Designing a nanobody against Peroxin-5

The target is Peroxin-5: MSPEDADVHIVLGVLYNLSREYDKAIASFKTALQLKPQDYSLWNKLGATQANSIQSADAVLAYQQALDLKPNYVRAWANMGISYANQVILVWHNDRSIMLLTV

The starting nanobody, numbered sequentially along its chain: QVQLVESGGGLVQAGGSLRLSCAASGFTYDIDLMHWYRQAPGKEREWVAAISWDVGSTHYADSVKGRFTISRDNAKNTVYLQMNSLKPEDTAVYYCNVIAFIPSSSQGRYWGQGTQVTVSS

Computed backbone of the complex, before any changes:
């Protein structure tokens, strides 16, 4: 096992995310996490990619793992809050029967 | 239903050894990652060790390197933490955390109930 092998998958994940190929980005980050499961920044990157693909509930789970590894990870706390807020906004508008919000 | 049961905790004198187990059952997906965490009284939970299930790679917090060994038994769906040269500062409740990568975009996160380890001077 080599840390450099994980770096290749991280770079691919970032590039796939930038090109909006979210399924490929997620797969790349999951491969990197099997090589570096303790890397809290990778868990945050996975969560951010899931959030970019409008998978807010899944993003929260990844951010929670990042926070389990590093409880004072301010960026992960902020990102998790945003993903929770997005879920509440969607539930609120669905309960009102009509809405499409882009924020 | 998914269950994680930690066992093997107890009271031991400093310098002694314990072996913790985490038995996983009820999974409909393959387990991908398993972590051990610990939480001492009045402190935040801290990460201790990790193993990736397929690759078998192991990782340790600096505070336990050389003293603790994580291993797995795939046939029993069980992860172990062999703790040697125990110190009073290792006293904590030890938790098993399992990750299963669900196909496509999600991941399952599961926690055990914990097992107490007490190391006396």
């Amino acid at each position: 096992m080599s840390p450099e092998d994980a770096d290749v998958h991280i770079v691919l994940g970032v590039l796939y995310n930038l090109s909006r190929e979210y399924d490929k980005a997620i797969a790349s980050f999951k491969t990197a996490l099997q090589l570096k499961p303790q890397d809290y920044s990778l868990w945050n990157k996975l969560g951010a990619t899931q959030a970019n693909s409008i998978q807010s509930a899944d993003a929260v789970l990844a951010y929670q793992q990042a926070l389990d590894l590093k409880p004072n990870y301010v960026r992960a706390w902020a990102n998790m809050g945003i993903s929770y807020a997005n879920q509440v906004i969607l539930v609120w508008h669905n309960d009102r029967s009509i809405m499409l919000l882009t924020v | 239903q998914v269950q994680l049961v930690e066992s093997g905790g107890g009271l031991v004198q400093a310098g002694g050894s314990l072996r913790l187990s985490c038995a996983a059952s009820g999974f409909t997906y393959d387990i991908d990652l398993m972590h051990w965490y610990r939480q001492a009284p009045g402190k935040e939970r801290e990460w201790v060790a990790a193993i990736s299930w397929d690759v078998g790679s192991t990782h340790y917090a600096d505070s336990v390197k050389g003293r603790f060994t994580i291993s797995r038994d795939n046939a029993k769906n069980t992860v172990y933490l062999q703790m040697n040269s125990l110190k009073p500062e290792d006293t904590a409740v030890y938790y098993c955390n399992v990750i299963a990568f669900i196909p496509s975009s999600s991941q399952g996160r599961y926690w055990g109930q914990g097992t107490q380890v007490t190391v006396s001077s």

Nothing here is measured; all structures and effects on binding are computed predictions.

The first step makes S52R in CDR2 and S105H in CDR3. Binder S52 hydrogen-bonds to the backbone of target Q34, while S105 bonds to target Q55 and, through its backbone, Q50. Introducing the pair sharply lowers predicted affinity, and no reliable pose emerges. Either larger side chain may crowd a site that serine fits.

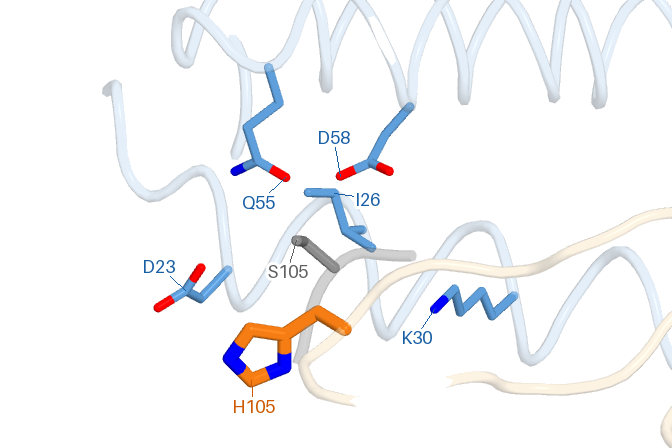
S105H overlaid on the earlier pose near target D23, I26 and Q55, with the old side chain gray, the new orange and target residues blue. The close-ups each come from a single predicted structure, whose polar contacts are dashed; the text counts only contacts that most of the models share.

Step two combines D32E and L33W in CDR1 with S105N and S106G. Binder D32 bonds to target Q34, binder L33 rests on target Q34, P37 and W43, and S106 bonds to target K30 and D58. The predicted effect is strongly unfavorable, with no dependable pose. Tryptophan may be too bulky, but no substitution is isolated.

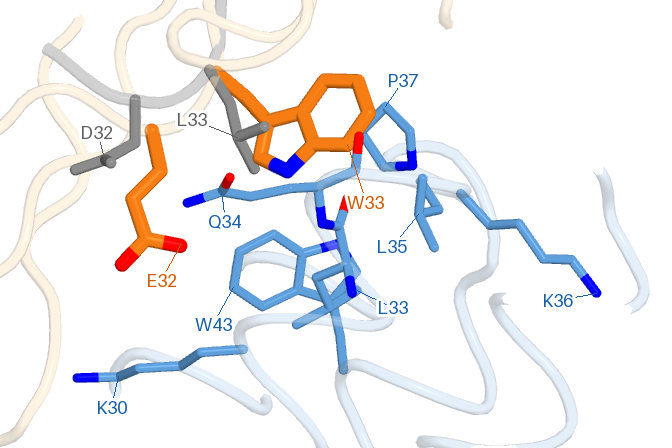
L33W and D32E overlaid on the earlier pose near target Q34, P37 and W43.

Step three makes S106G alone, removing the hydroxyl that bonds to target D58. This should make binding much weaker, and the binder cannot be placed confidently. Losing that bond or loosening the loop could be responsible.

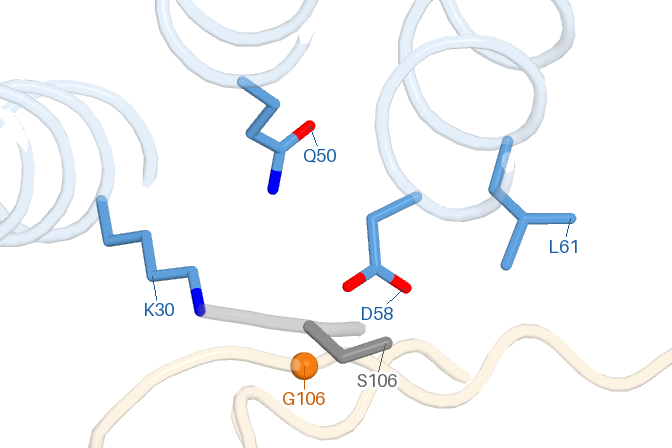
S106G near target K30 and D58.

Step four is Q107I in CDR3, where glutamine bonds to target Q50 and the backbone of D58. Introducing it raises predicted affinity, and this becomes the working design. Isoleucine gives up those bonds and sits against target A62, suggesting that this helical surface prefers nonpolar packing.

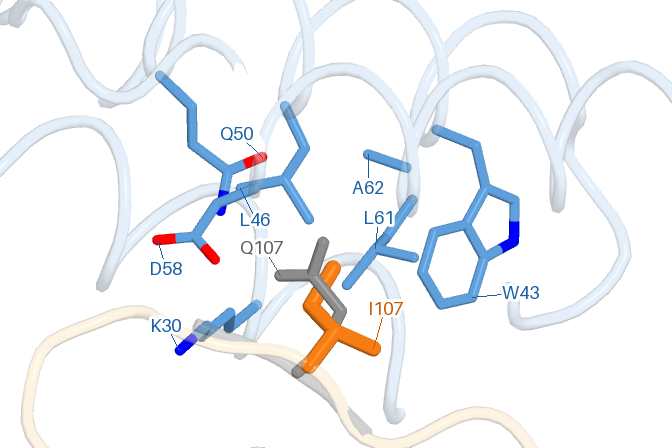
Q107I near target Q50, D58, L61 and A62.

Step five repeats S106G beside the new I107, with the serine still bonded to target D58. The predicted effect is strongly unfavorable, without a trustworthy pose. Isoleucine evidently does not compensate for the change.

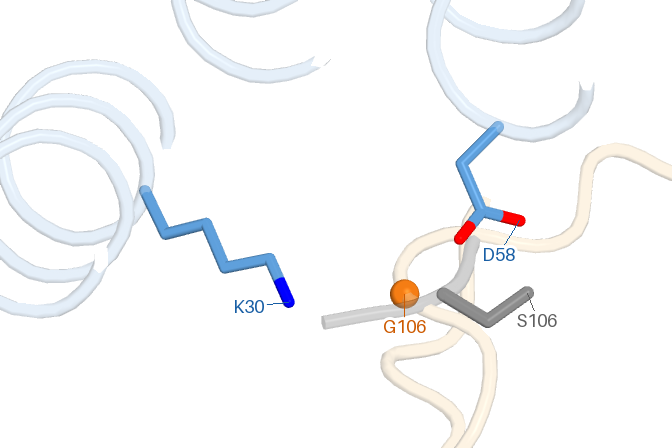
S106G overlaid on the earlier pose near target K30 and D58.

Step six makes S57K, I99R, F101W and S105A. Binder S57 grazes target Q34 and L35, I99 lies on target W43 and Q65, F101 covers target K30, L33, Q34 and W43, and S105 bonds to target K30, Q50 and Q55. Adding these should make binding much weaker, and the pose is uncertain. A charge in the packing around target W43 is one possible cause.

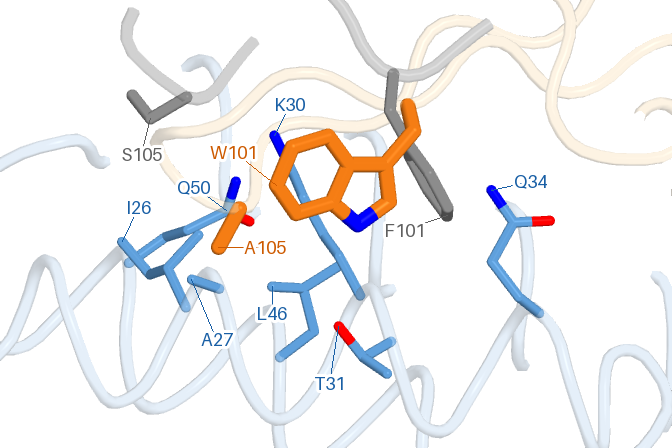
F101W and S105A overlaid on the earlier pose near target I26, K30 and Q34.

Step seven is R109Y in CDR3. The arginine lies along target L61, bonds to Q64 and Q65, and forms a salt bridge with D68. Introducing tyrosine lowers predicted affinity. It packs on the same helix and hydrogen-bonds to D68, and binder H35 gains a bond to target Q65, but these probably cannot replace the charge pairing.

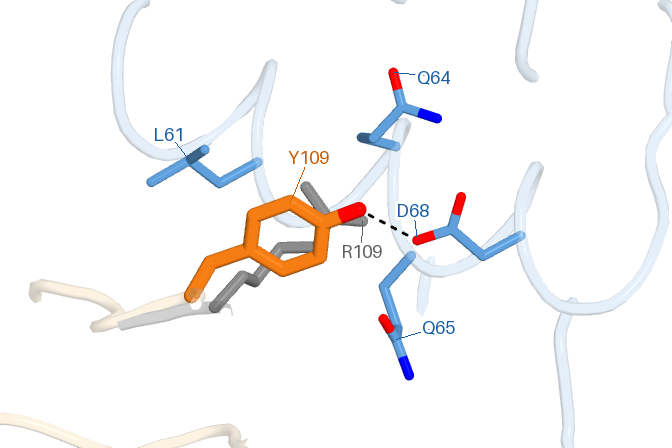
R109Y near target L61, Q64, Q65 and D68.

Step eight combines N97K, S105D, I107L and R109K. Binder N97 bonds to target Q65, S105 touches target I26 alongside its bonds, I107 meets target A62, and R109 pairs with target D68. The predicted effect is strongly unfavorable. K97 takes over the salt bridge from position 109 and L107 reaches target W43 and L61, but D105 sits near the like-charged target D23. That repulsion and packing lost elsewhere may outweigh the gains.

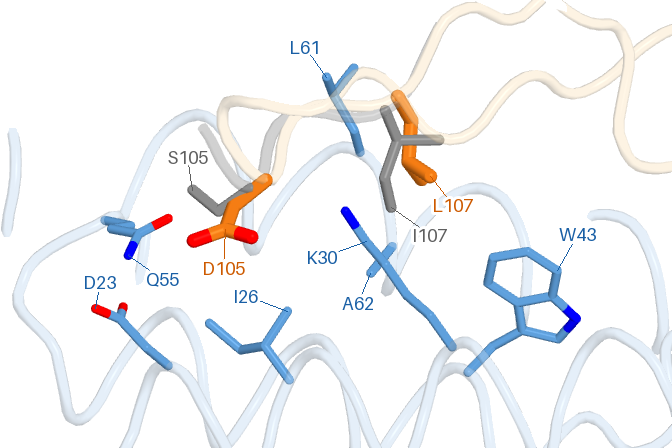
S105D and I107L near target D23, I26, W43 and L61.

Step nine makes I99V, F101L, I102K and I107V in CDR3. Binder I99 and F101 share target W43, I102 brushes target K30, and I107 meets target A62. Adding these should make binding much weaker, and no convincing pose results. The smaller side chains may underfill the interface, and lysine may repel K30.

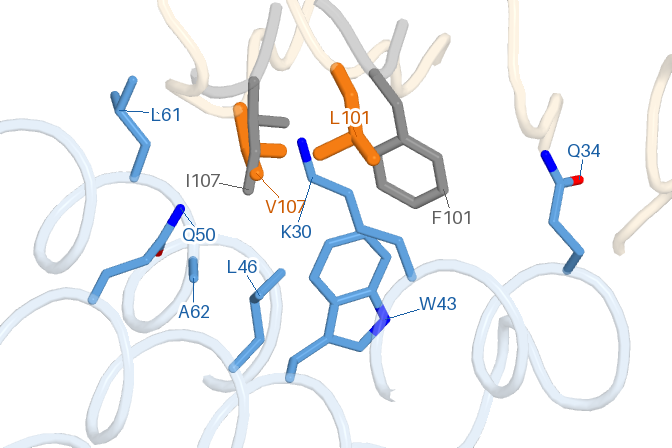
F101L and I107V overlaid on the earlier pose near target K30, W43 and A62.

Step ten makes D32K, S57T, I99F and I107L. The old residues bond to target Q34, graze Q34 and L35, lie on W43 and Q65, and meet A62, respectively. Introducing the set sharply lowers predicted affinity. T57 bonds to the backbone of target Q34, and F99 and L107 reach target L61, but K32 finds no stable partner. Binder F101 also loses packing and S106 its bond to target D58, suggesting a displaced CDR3.

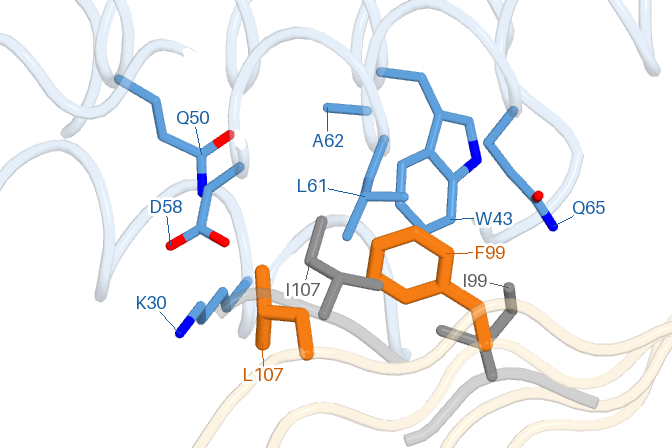
I107L and I99F near target W43, D58, L61 and Q65.

Step eleven is S52Q alone, replacing the serine bonded to the backbone of target Q34. The predicted effect is strongly unfavorable, with no reliable pose. Glutamine can also hydrogen-bond, so its length is the likelier problem, as may be true of arginine earlier.

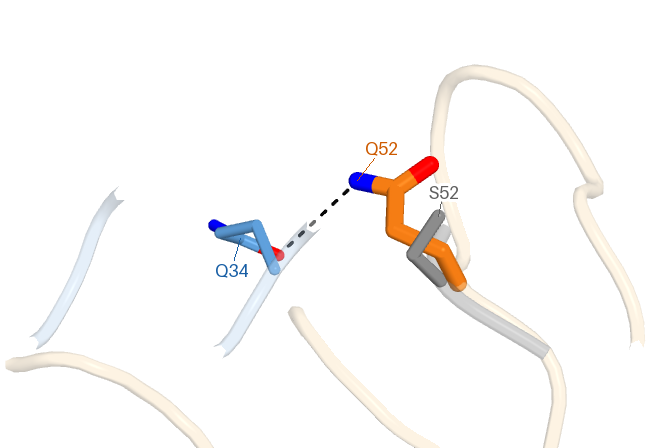
S52Q near target Q34.

Step twelve combines D32L, N97F, F101Y and S105R. Binder D32, N97 and S105 bond to target Q34, Q65 and Q55, respectively, and F101 lies between target K30 and W43. Adding these should make binding much weaker, and the placement is doubtful. Leucine and phenylalanine cannot make those side-chain bonds, which may contribute.

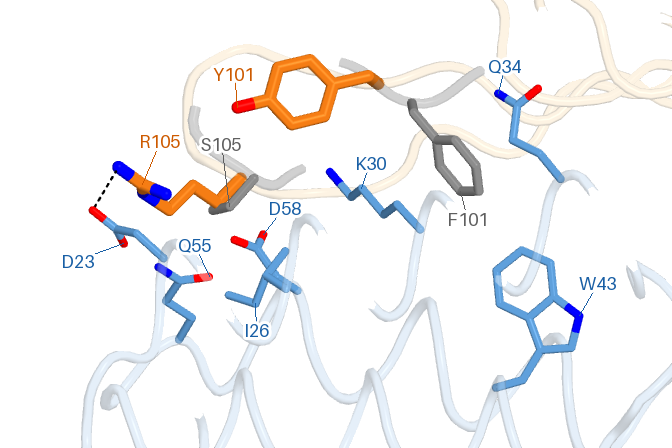
S105R and F101Y near target D23, K30, W43 and Q55.

Step thirteen makes L33I, I102P, S105T and S106G. Binder L33 rests on target Q34, P37 and W43, I102 brushes target K30, and the serines bond to target Q55 and D58, among others. Introducing the set raises predicted affinity, and all four enter the working design. Binder I33 trades target Q34 for target L33, T105 keeps bonds to target Q50 and Q55 while touching D23, and G106 bonds through its backbone to target K30. Glycine is costly alone, so the D58 bond is dispensable only in context. Perhaps proline and threonine steady the loop.

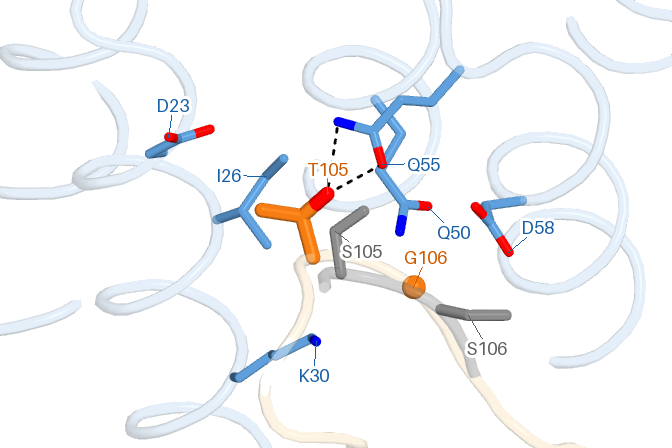
S105T and S106G near target D23, K30, Q55 and D58.

Step fourteen makes I33M, H59W, F101S and I107R. Binder I33 and F101 share target L33 and W43, H59 bonds to target L35 and Q38, and I107 touches target L46, Q50 and A62. The predicted effect is strongly unfavorable, with no credible pose. Removing the phenyl ring and putting a charge on a largely nonpolar patch are both plausible causes.

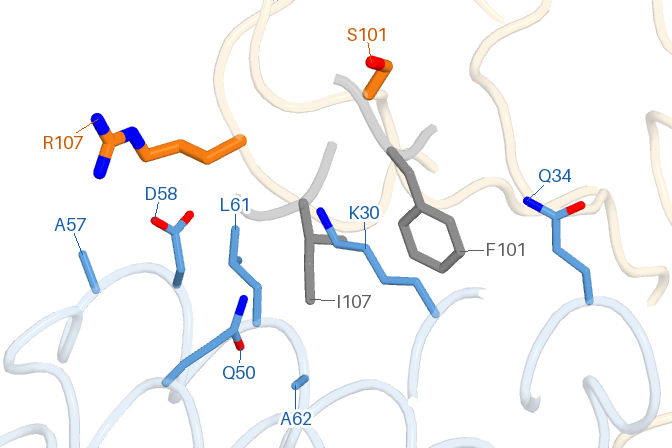
I107R and F101S overlaid on the earlier pose near target K30, Q50 and A62.

Step fifteen combines I31P, D54K, A100V and G108A. Binder D54 grazes target Q34, and the others have no lasting contact. Adding these should make binding tighter, and they are carried forward. Their own contacts hardly change, but binder H35 gains a bond to target Q65, and S52 and S57 gain bonds to target Q34. The benefit may come indirectly from loop shape.

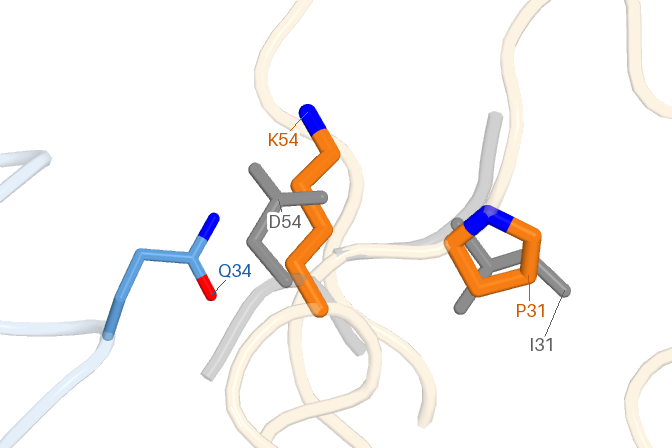
D54K and I31P, with target Q34.

Step sixteen makes T58I and S104P. Binder T58 has no regular contact, while the backbone of S104 bonds to target K30. Introducing the pair raises predicted affinity, and both are kept. P104 loses that bond, and the newly gained bonds to target Q34 disappear, but binder S57 now meets target L35, the T105 backbone bonds to target Q55, and I107 reaches target W43. Proline may preorganize CDR3, though the contacts do not settle the cause.

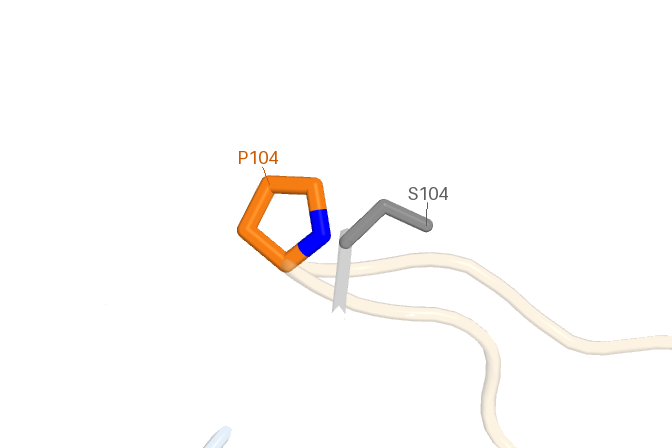
S104P, with no target residue close enough to draw.

Step seventeen makes D32I, S57N, G106L and I107L. The old residues bond to target Q34, touch L35, bond to K30, and nestle among W43, D58, L61 and A62, respectively. The predicted effect is strongly unfavorable, and no pose is dependable. Leucine may not fit where glycine sits, though the other substitutions could equally matter.

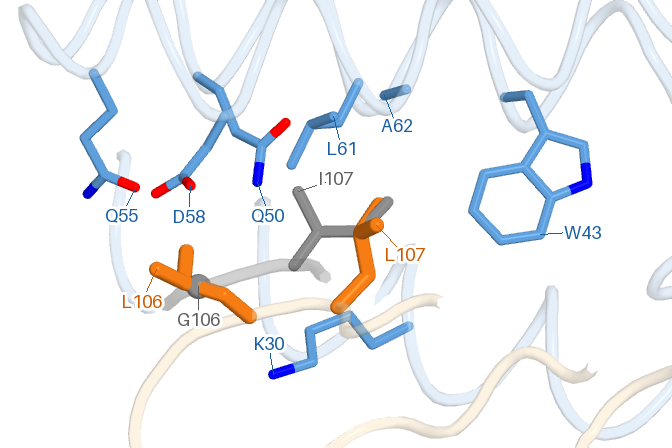
I107L and G106L near target K30, W43, D58 and L61.

The best design is that of step sixteen, with a confidently modelled interface and far better predicted binding than the start: QVQLVESGGGLVQAGGSLRLSCAASGFTYDPDIMHWYRQAPGKEREWVAAISWKVGSIHYADSVKGRFTISRDNAKNTVYLQMNSLKPEDTAVYYCNVIVFPPPTGIARYWGQGTQVTVSS

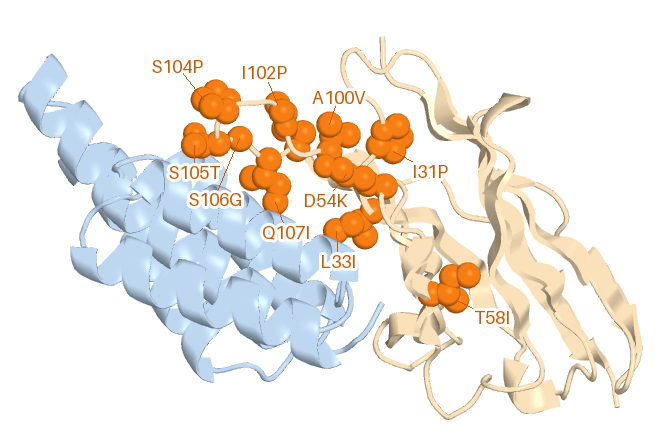
The final complex, with the target pale blue, the binder pale orange and changed side chains as orange spheres.

The predictions favor nonpolar packing around target W43, supplied by binder I33, I99, F101 and I107, with I107 extending to target L61 and A62. Of these, only isoleucine at 107 is supported by a lone substitution. They also favor arginine at 109 facing target D68, and a small serine at 52 against the backbone of target Q34. Binder D32, H59 and N97 retain hydrogen bonds to target Q34, Q38 and Q65, while framework Y37, R45, W47 and W111 hold the area around target D68 and L69.

At the CDR3 tip, the predictions favor T105 and G106 in the company of prolines at 102 and 104. They disfavor longer side chains at 52, tyrosine at 109, and glycine at 106 on its own. More tentatively, since the evidence comes from combined substitutions, they disfavor an acid near target D23 and charged or smaller residues in the nonpolar patch.